Methylmalonyl-CoA epimerase interconverts the two epimers of methylmalonyl-CoA, and our target is a version from the Bacteroidota/Chlorobiota group. The site is a stretch of beta sheet carrying hydrophobic side chains, histidines and a glutamate, bordered by helices and loops rich in charged residues.

Target sequence: MIRLEHIGIAVRDARAVATLYEQLLGHGPYKAETVEREGVRTHFIQAGTAKLELLEALGPDSPVAKYLERRGEGLHHLAFEVDDIHAEMQRLRDLGFTPLSDEPRPGADGKLIFFLHPKQTHGVLVEFCQSVDAGS

The starting design is a helical minibinder of 92 residues: GSSGAISAAGLRFLLMAYMDFPEAVRRLAEILEEALKDEDLEELRRRARRRMREYAEEDPDARPLAYLVERMESREEFEEMVEYARGWLKLY

This is the structural model for those sequences.
């Protein structure tokens, strides 16, 4: 099974955007996580069975800040959760895709992940993920 | 809790920011590959960080890459970054 797990949204001011989504959806973020090593603060908003992730730069040199400088605020990436990420990676290779890593790697939120570059997806950064806590 | 390894979150942001600038990603891979030849982890870190900072002074598009390299600690993190960079470059 493949399901939408989250949509990443690059934002300049997470408080302002969180207020907007509180008005649109009836609730605001339930969690924020700061990852200094990545230069990002992520605010999580529940949207049905999926999440919105508001991606805020920690400083002008962070990767999110560079994205905002070049592309402005907006949709950054889509993430799909899969039941077996190693099998999914192989399935995509058999279809002719080239994932950005040889194997799934540890990512945020207790997950294994890999990516497909926007050049292969008509301009969209696509993440695939699997929770390593599948036994829970 | 965050791990000591670079997370794919940072790399995904960089790929989106740099999809039109393969030269910066190529230079990152070259710098890290050369630094990885040093068996001493402290010297690997020092060399990689210095070279990336120097490059970022000449090319502002590399500043986010220098930011990430400054915060990478383990040999595995440096190896993973090279793998991602080289995978990215196959499309260019």
């Amino acid at each position: 099974m493949i399901r939408l797990e989250h949509i990443g949204i690059a934002v300049r001011d997470a408080r302002a955007v969180a207020t907007l989504y509180e008005q649109l959806l009836g609730h605001g973020p339930y969690k924020a996580e700061t990852v200094e090593r990545e230069g990002v603060r992520t605010h999580f908003i529940q949207a049905g069975t999926a999440k919105l992730e508001l991606l805020e730069a920690l400083g002008p040199d962070s990767p999110v800040a560079k994205y905002l400088e070049r592309r402005g605020e907006g949709l950054h990436h889509l993430a799909f959760e899969v039941d077996d990420i190693h099998a999914e990676m192989q399935r995509l290779r058999d279809l002719g895709f080239t994932p950005l890593s040889d194997e799934p790697r540890p990512g945020a939120d207790g997950k294994l992940i890999f990516f497909l570059h926007p050049k292969q997806t008509h301009g969209v950064l696509v993440e695939f993920c699997q929770s390593v806590d599948a036994g829970s | 809790g965050s791990s000591g390894a670079i997370s794919a979150a940072g790399l995904r942001f960089l790929l989106m920011a740099y999809m039109d600038f393969p030269e910066a990603v190529r230079r990152l891979a070259e710098i890290l590959e050369e630094a990885l030849k040093d068996e001493d982890l402290e010297e690997l870190r020092r060399r990689a960080r210095r070279r990336m900072r120097e490059y970022a002074e000449e090319d502002p598009d590399a500043r986010p890459l220098a930011y990430l390299v400054e915060r990478m600690e383990s040999r595995e993190e440096f190896e993973e970054m090279v793998e991602y960079a080289r995978g990215w470059l196959k499309l260019y």

All structures and binding outcomes here are computational predictions, with no assay behind them. Each mutant is made from the best design so far, called the parent sequence.

## Mutant 1: R12A/R63S/G87I

Our model suggests that R12A/R63S/G87I hinders recognition of the target. In the parent sequence, R12 hydrogen-bonds to target H77 and forms a salt bridge with target E127, neither of which alanine can do. That loss is a plausible cause, but there are two other swaps, and the mutant cannot be placed reliably on the target.

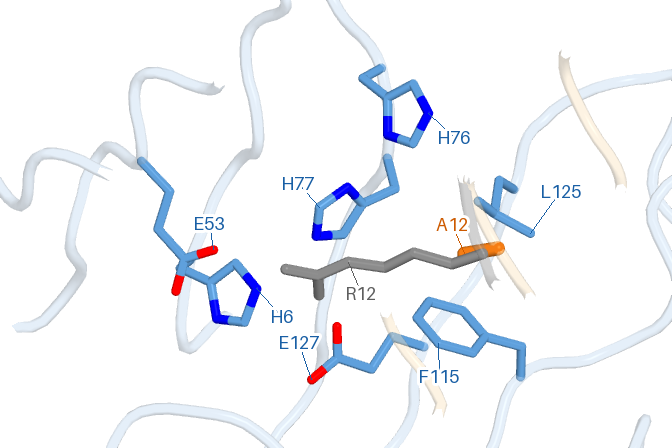
R12A near target H77, F115 and E127, with the old side chain gray, the new one orange and the target's residues blue. These views use one predicted model apiece and draw its polar contacts as dashes; the discussion ignores those that don't recur across predictions.

## Mutant 2: L14M

Introduced into the binder, L14M gives a predicted affinity that is greatly improved. Leucine and methionine both merely graze target P63, so direct contacts do not explain the gain. The first helix may settle differently, since binder L15 now reaches target F115 and L125. This mutant becomes the parent sequence.

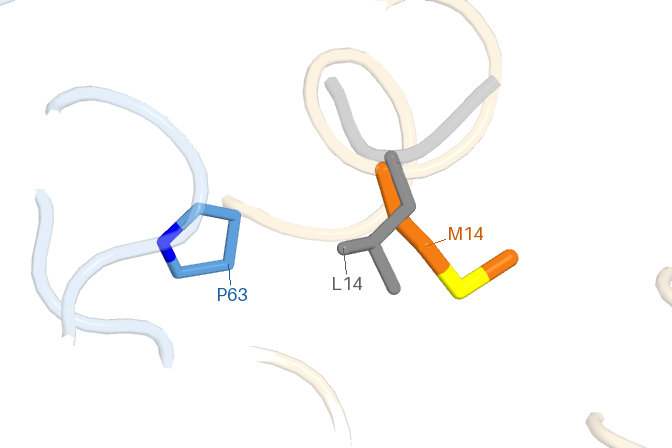
L14M beside target P63.

## Mutant 3: Y84L

Benchmarked against the parent sequence, Y84L ranks far lower for predicted binding. From the binder's fifth helix, tyrosine rests against target L100 and F115, whereas leucine keeps only L100. Hydrophobicity alone seems insufficient here: spanning this patch probably takes the reach and flat face of a ring.

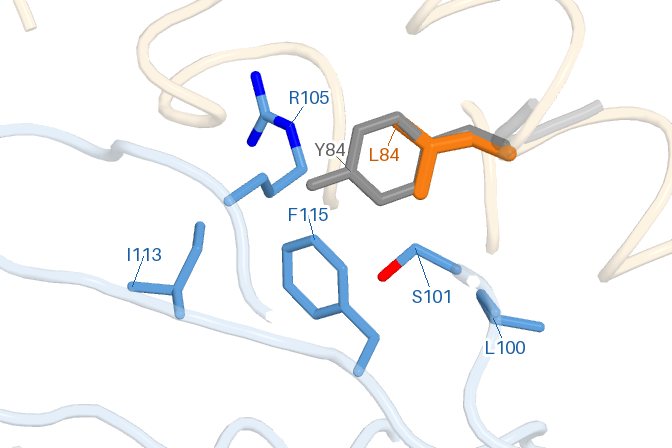
Y84L with target L100, S101 and F115.

## Mutant 4: A8F/Y18F/Y84R

For A8F/Y18F/Y84R, the computed result is a large loss of binding relative to the parent sequence. Binder F8 finds no lasting partner, and F18 largely gives up the tyrosine's contacts with target K66 and R70. Binder R84 trades hydrophobic packing for a positive charge near target R105, a likely penalty, though not isolated here.

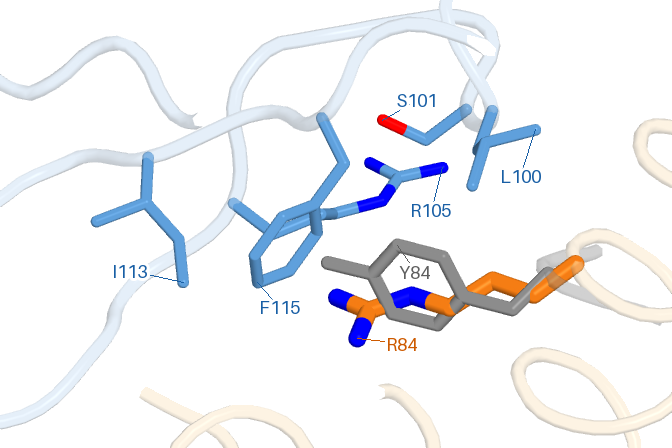
Y84R among target L100, R105 and F115.

## Mutant 5: I6V

Our model suggests that I6V makes no real difference to recognition. Isoleucine in the binder's opening loop only brushes target E38 and P106, and the shorter valine holds no consistent contact. There was apparently little to lose, and the parent sequence stays.

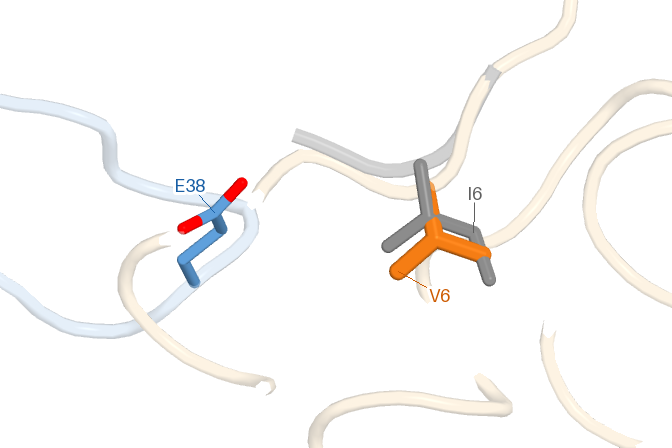
I6V near target E38.

## Mutant 6: A9I/F13V/E80R

With A9I/F13V/E80R in the binder, predicted affinity is compromised. In the first helix, I9 loses alanine's backbone hydrogen bond to target E38, and V13 no longer reaches target A10, L55 or Y67. E80R turns a salt bridge with target R105 into a meeting of like charges. Any of these could contribute.

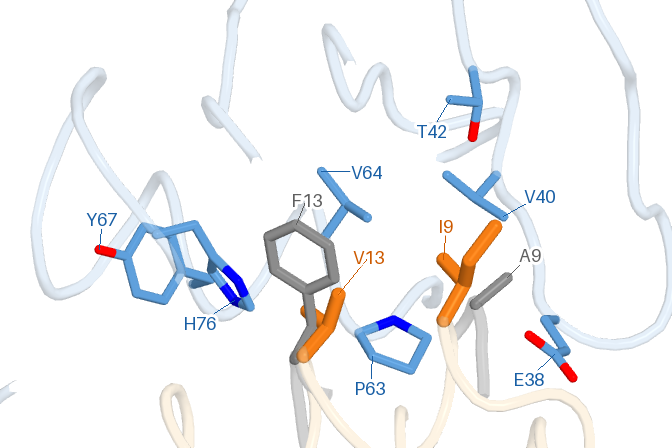
F13V and A9I with target E38, V40, P63, V64 and H76.

## Mutant 7: S2M/G4I/R63Y/E83Q

Set against the parent sequence, S2M/G4I/R63Y/E83Q ranks lower for modelled binding. Binder M2 picks up target P106, I4 stays unengaged, and Y63 loosens the contact with target D61. Binder Q83 hydrogen-bonds to target D102 and R105 but, being neutral, forfeits the salt bridge to R105, which may be part of the cost.

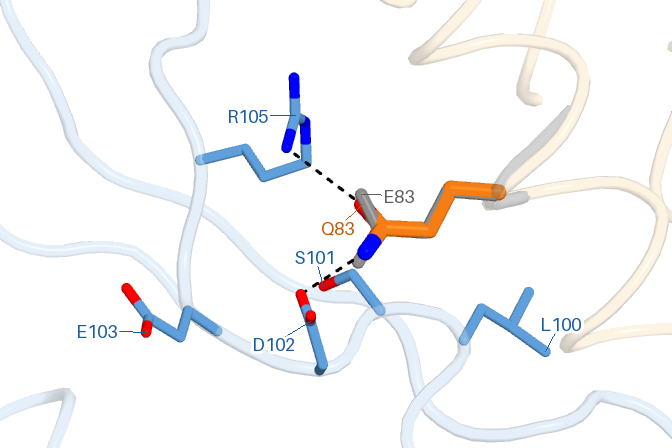
E83Q beside target S101, D102 and R105.

## Mutant 8: G1S/M16Y/R71N/E80Q

Computed binding for G1S/M16Y/R71N/E80Q shows a loss relative to the parent sequence. Binder Y16 adds a hydrogen bond to the backbone of target G123, and N71 preserves the contacts with target R37. Binder Q80, however, lets go of target R105. That loss, or the bulkier tyrosine, could outweigh the new bond.

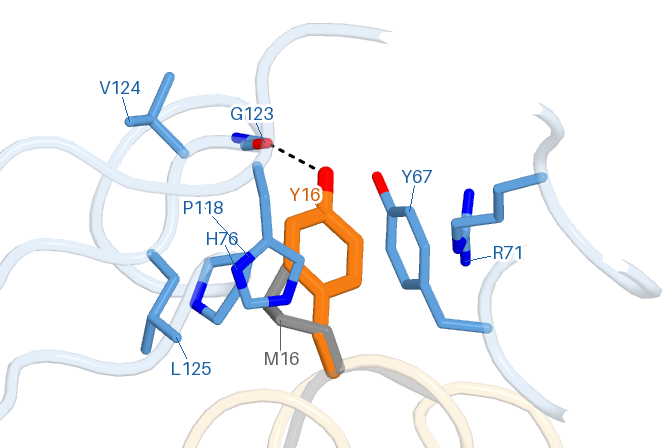
M16Y among target Y67, H76, P118, G123 and L125.

## Mutant 9: F21A/E83D/Y84R

Our model suggests that F21A/E83D/Y84R severely hinders recognition. No dependable bound structure emerges, so only the old contacts offer clues. The swaps remove a ring lying against target R70, shorten the acid paired with target R105, and put a charge where tyrosine covered target L100 and F115. Every replacement of binder Y84 so far accompanies a large drop.

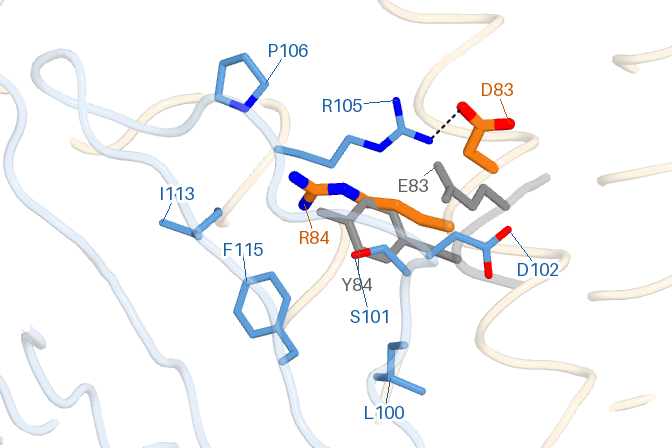
E83D and Y84R with target L100, D102, R105 and F115.

## Mutant 10: R63Q

Introduced into the binder's fourth helix, R63Q leaves predicted affinity about the same. Arginine leans on target D61 without forming a salt bridge, and glutamine only skims it. This contact appears dispensable despite the opposite charges. The parent sequence is kept.

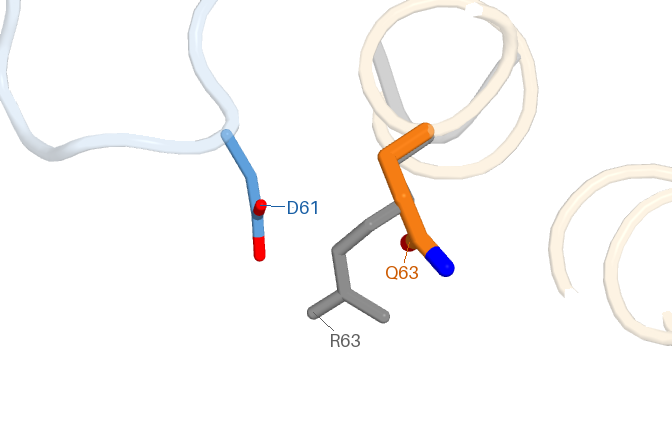
R63Q next to target D61.

## Mutant 11: L91Q

Compared with the parent sequence, L91Q ranks far lower for predicted binding. Glutamine still lies against target H117, K119 and Q120, with a hydrogen bond to Q120 replacing a backbone one to K119. Elsewhere, binder L15 loses target L100 and F115. The end of the fifth helix seems to need a hydrophobic side chain, perhaps to keep nearby packing in place.

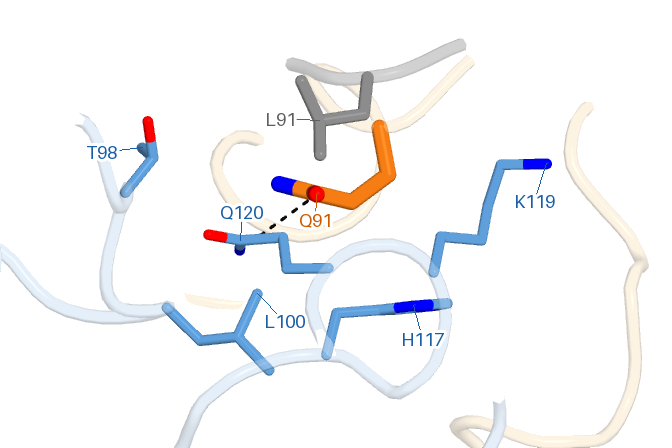
L91Q with target H117, K119 and Q120.

## Mutant 12: A9V/R63K/L68M/E80Q

For A9V/R63K/L68M/E80Q, the modelled outcome is a large loss of binding. Contacts fade at all four positions and the binder shifts on the target, with binder S7 and G10 losing their hydrogen bonds to target E38. Both mutants that enlarge binder A9 fare poorly, suggesting limited room there, although neither tests that swap alone.

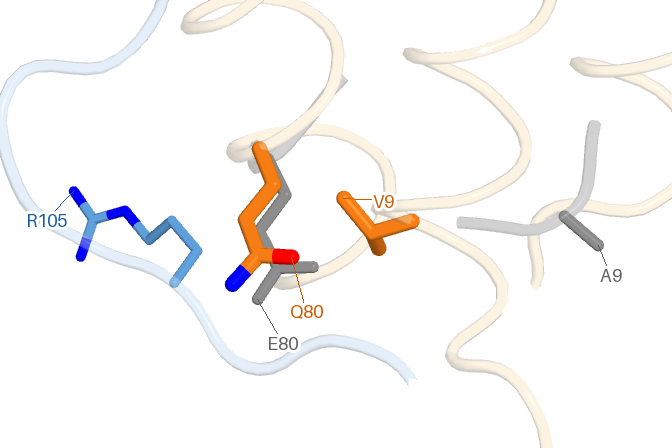
A9V and E80Q with target R105, the old binder laid onto the new pose.

## Mutant 13: M19L/E80F/W88F

Our model suggests that M19L/E80F/W88F enhances recognition of the target. Binder L19 and F88 both stay against target P118, and F88 keeps the backbone hydrogen bond to target H117. Binder F80 gives up a salt bridge but lies along target R105 and P106; aromatic rings often pair well with arginine and proline. No single swap can take the credit, and all three enter the parent sequence.

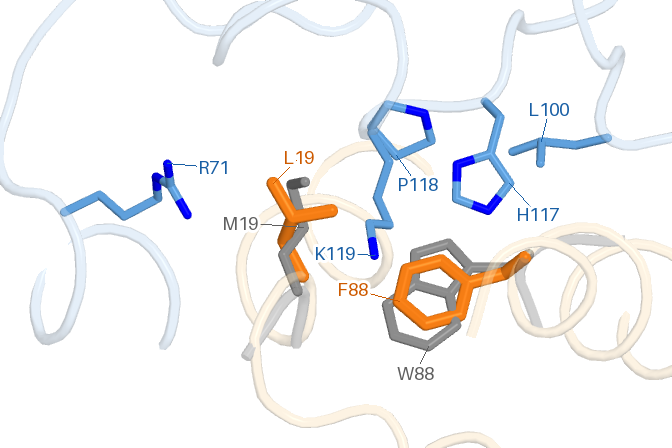
M19L and W88F around target H117, P118 and K119.

## Mutant 14: F13D/M14L/F21D/L91F

Introduced together, F13D/M14L/F21D/L91F give a predicted affinity that is improved. Binder F91 extends leucine's footprint to target T98 and L100, the restored L14 meets target P63, and binder A8 gains a backbone hydrogen bond with target P106.

Meanwhile, D13 surrenders most of phenylalanine's hydrophobic packing, and D21 loses target R70. The gains may outweigh these losses, but the contacts do not show that either aspartate helps. All four swaps carry forward.

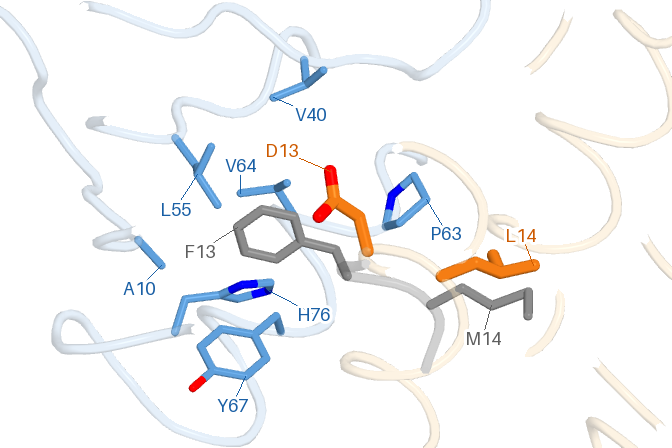
F13D and M14L near target L55, P63, V64 and H76.

## Mutant 15: L19Y

Benchmarked against the new parent sequence, L19Y ranks far lower for computed binding. In the loop after the first helix, tyrosine keeps target P118 and exchanges target R71 for K119 and G123. Binder R12 also loses its bonds to target H77 and E127, so the larger ring may nudge the helix out of position.

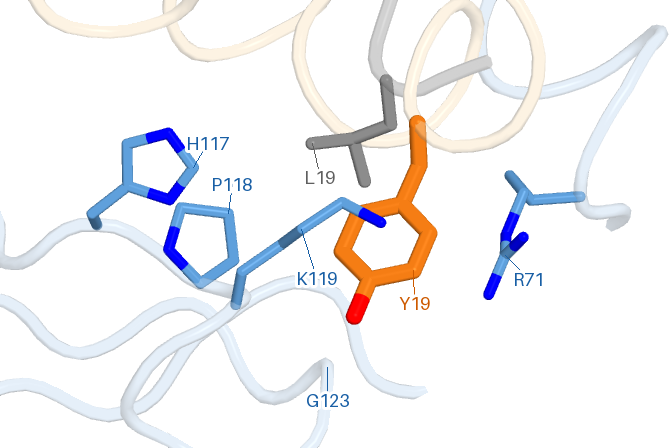
L19Y among target R71, P118, K119 and G123.

## Mutant 16: D13L/L19A/Y67M

Predicted binding for D13L/L19A/Y67M falls far below that of the parent sequence. Binder L13 recovers hydrophobic contact with target V40, P63 and V64, but A19 no longer reaches target P118. Binder M67 lacks the hydroxyl for tyrosine's hydrogen bond to the backbone of target E36. These losses plausibly exceed any benefit from the leucine.

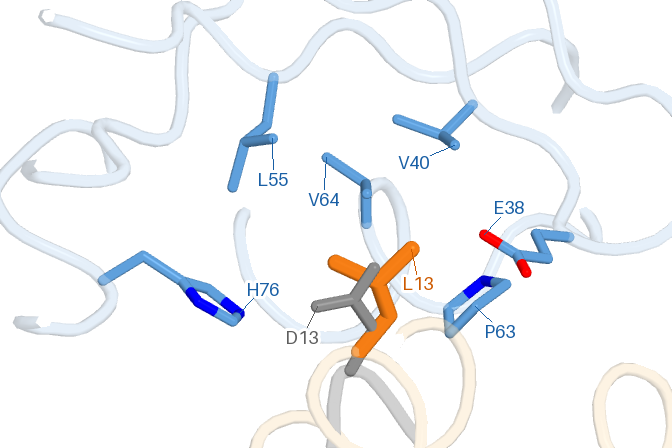
D13L with target V40, P63 and V64.

## Mutant 17: R12A/L19E/F80L/E83W

Our model suggests that R12A/L19E/F80L/E83W strongly hinders recognition. Binder E19 gains a salt bridge with target R71, and L80 still touches target R105. However, A12 loses the polar links to target H77 and E127, and W83 loses the salt bridge to target R105. The new charge pair apparently cannot make up for them.

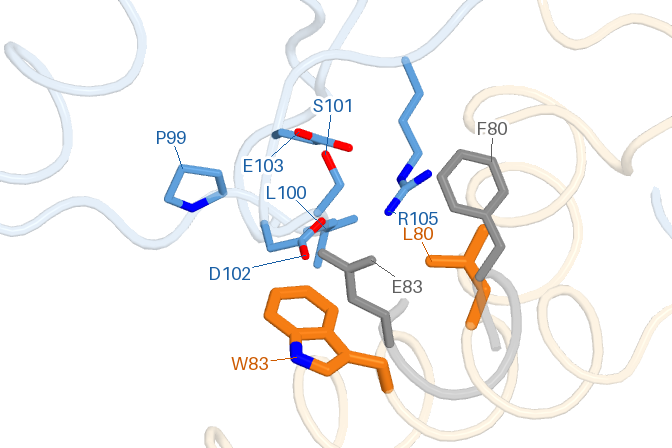
E83W and F80L beside target S101, D102 and R105.

## What the predictions favor

The best design is mutant 14, which ranks far above the start for predicted binding and has a confidently modelled interface. Its net swaps are F13D/M19L/F21D/E80F/W88F/L91F, with position 14 back at leucine.

Final sequence: GSSGAISAAGLRDLLMAYLDDPEAVRRLAEILEEALKDEDLEELRRRARRRMREYAEEDPDARPLAYLVERMESREEFEFMVEYARGFLKFY

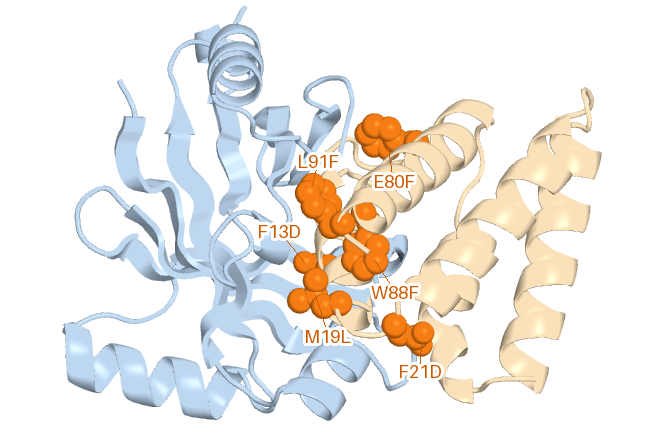
The final complex, with the target pale blue, the binder pale orange and side chains that differ from the start as orange spheres.

The clearest preferences come from single swaps. The predictions favor tyrosine at binder position 84, covering target L100 and F115, and a hydrophobic leucine or phenylalanine at 91, beside target H117. At binder position 19, they favor leucine over the bulkier tyrosine against target P118.

Combined swaps give more tentative support to binder R12 for target H77 and E127, binder E83 for target R105, and binder Y67 for the backbone of target E36. They also favor a small residue at binder position 9, near the hydrogen bonds to target E38, and accommodate phenylalanine at 80 and 88. Binder positions 6 and 63 tolerate modest changes.

Above all, the predictions argue against shrinking binder position 84, making 91 polar, putting a bulky ring at 19, or placing positive charge near target R105.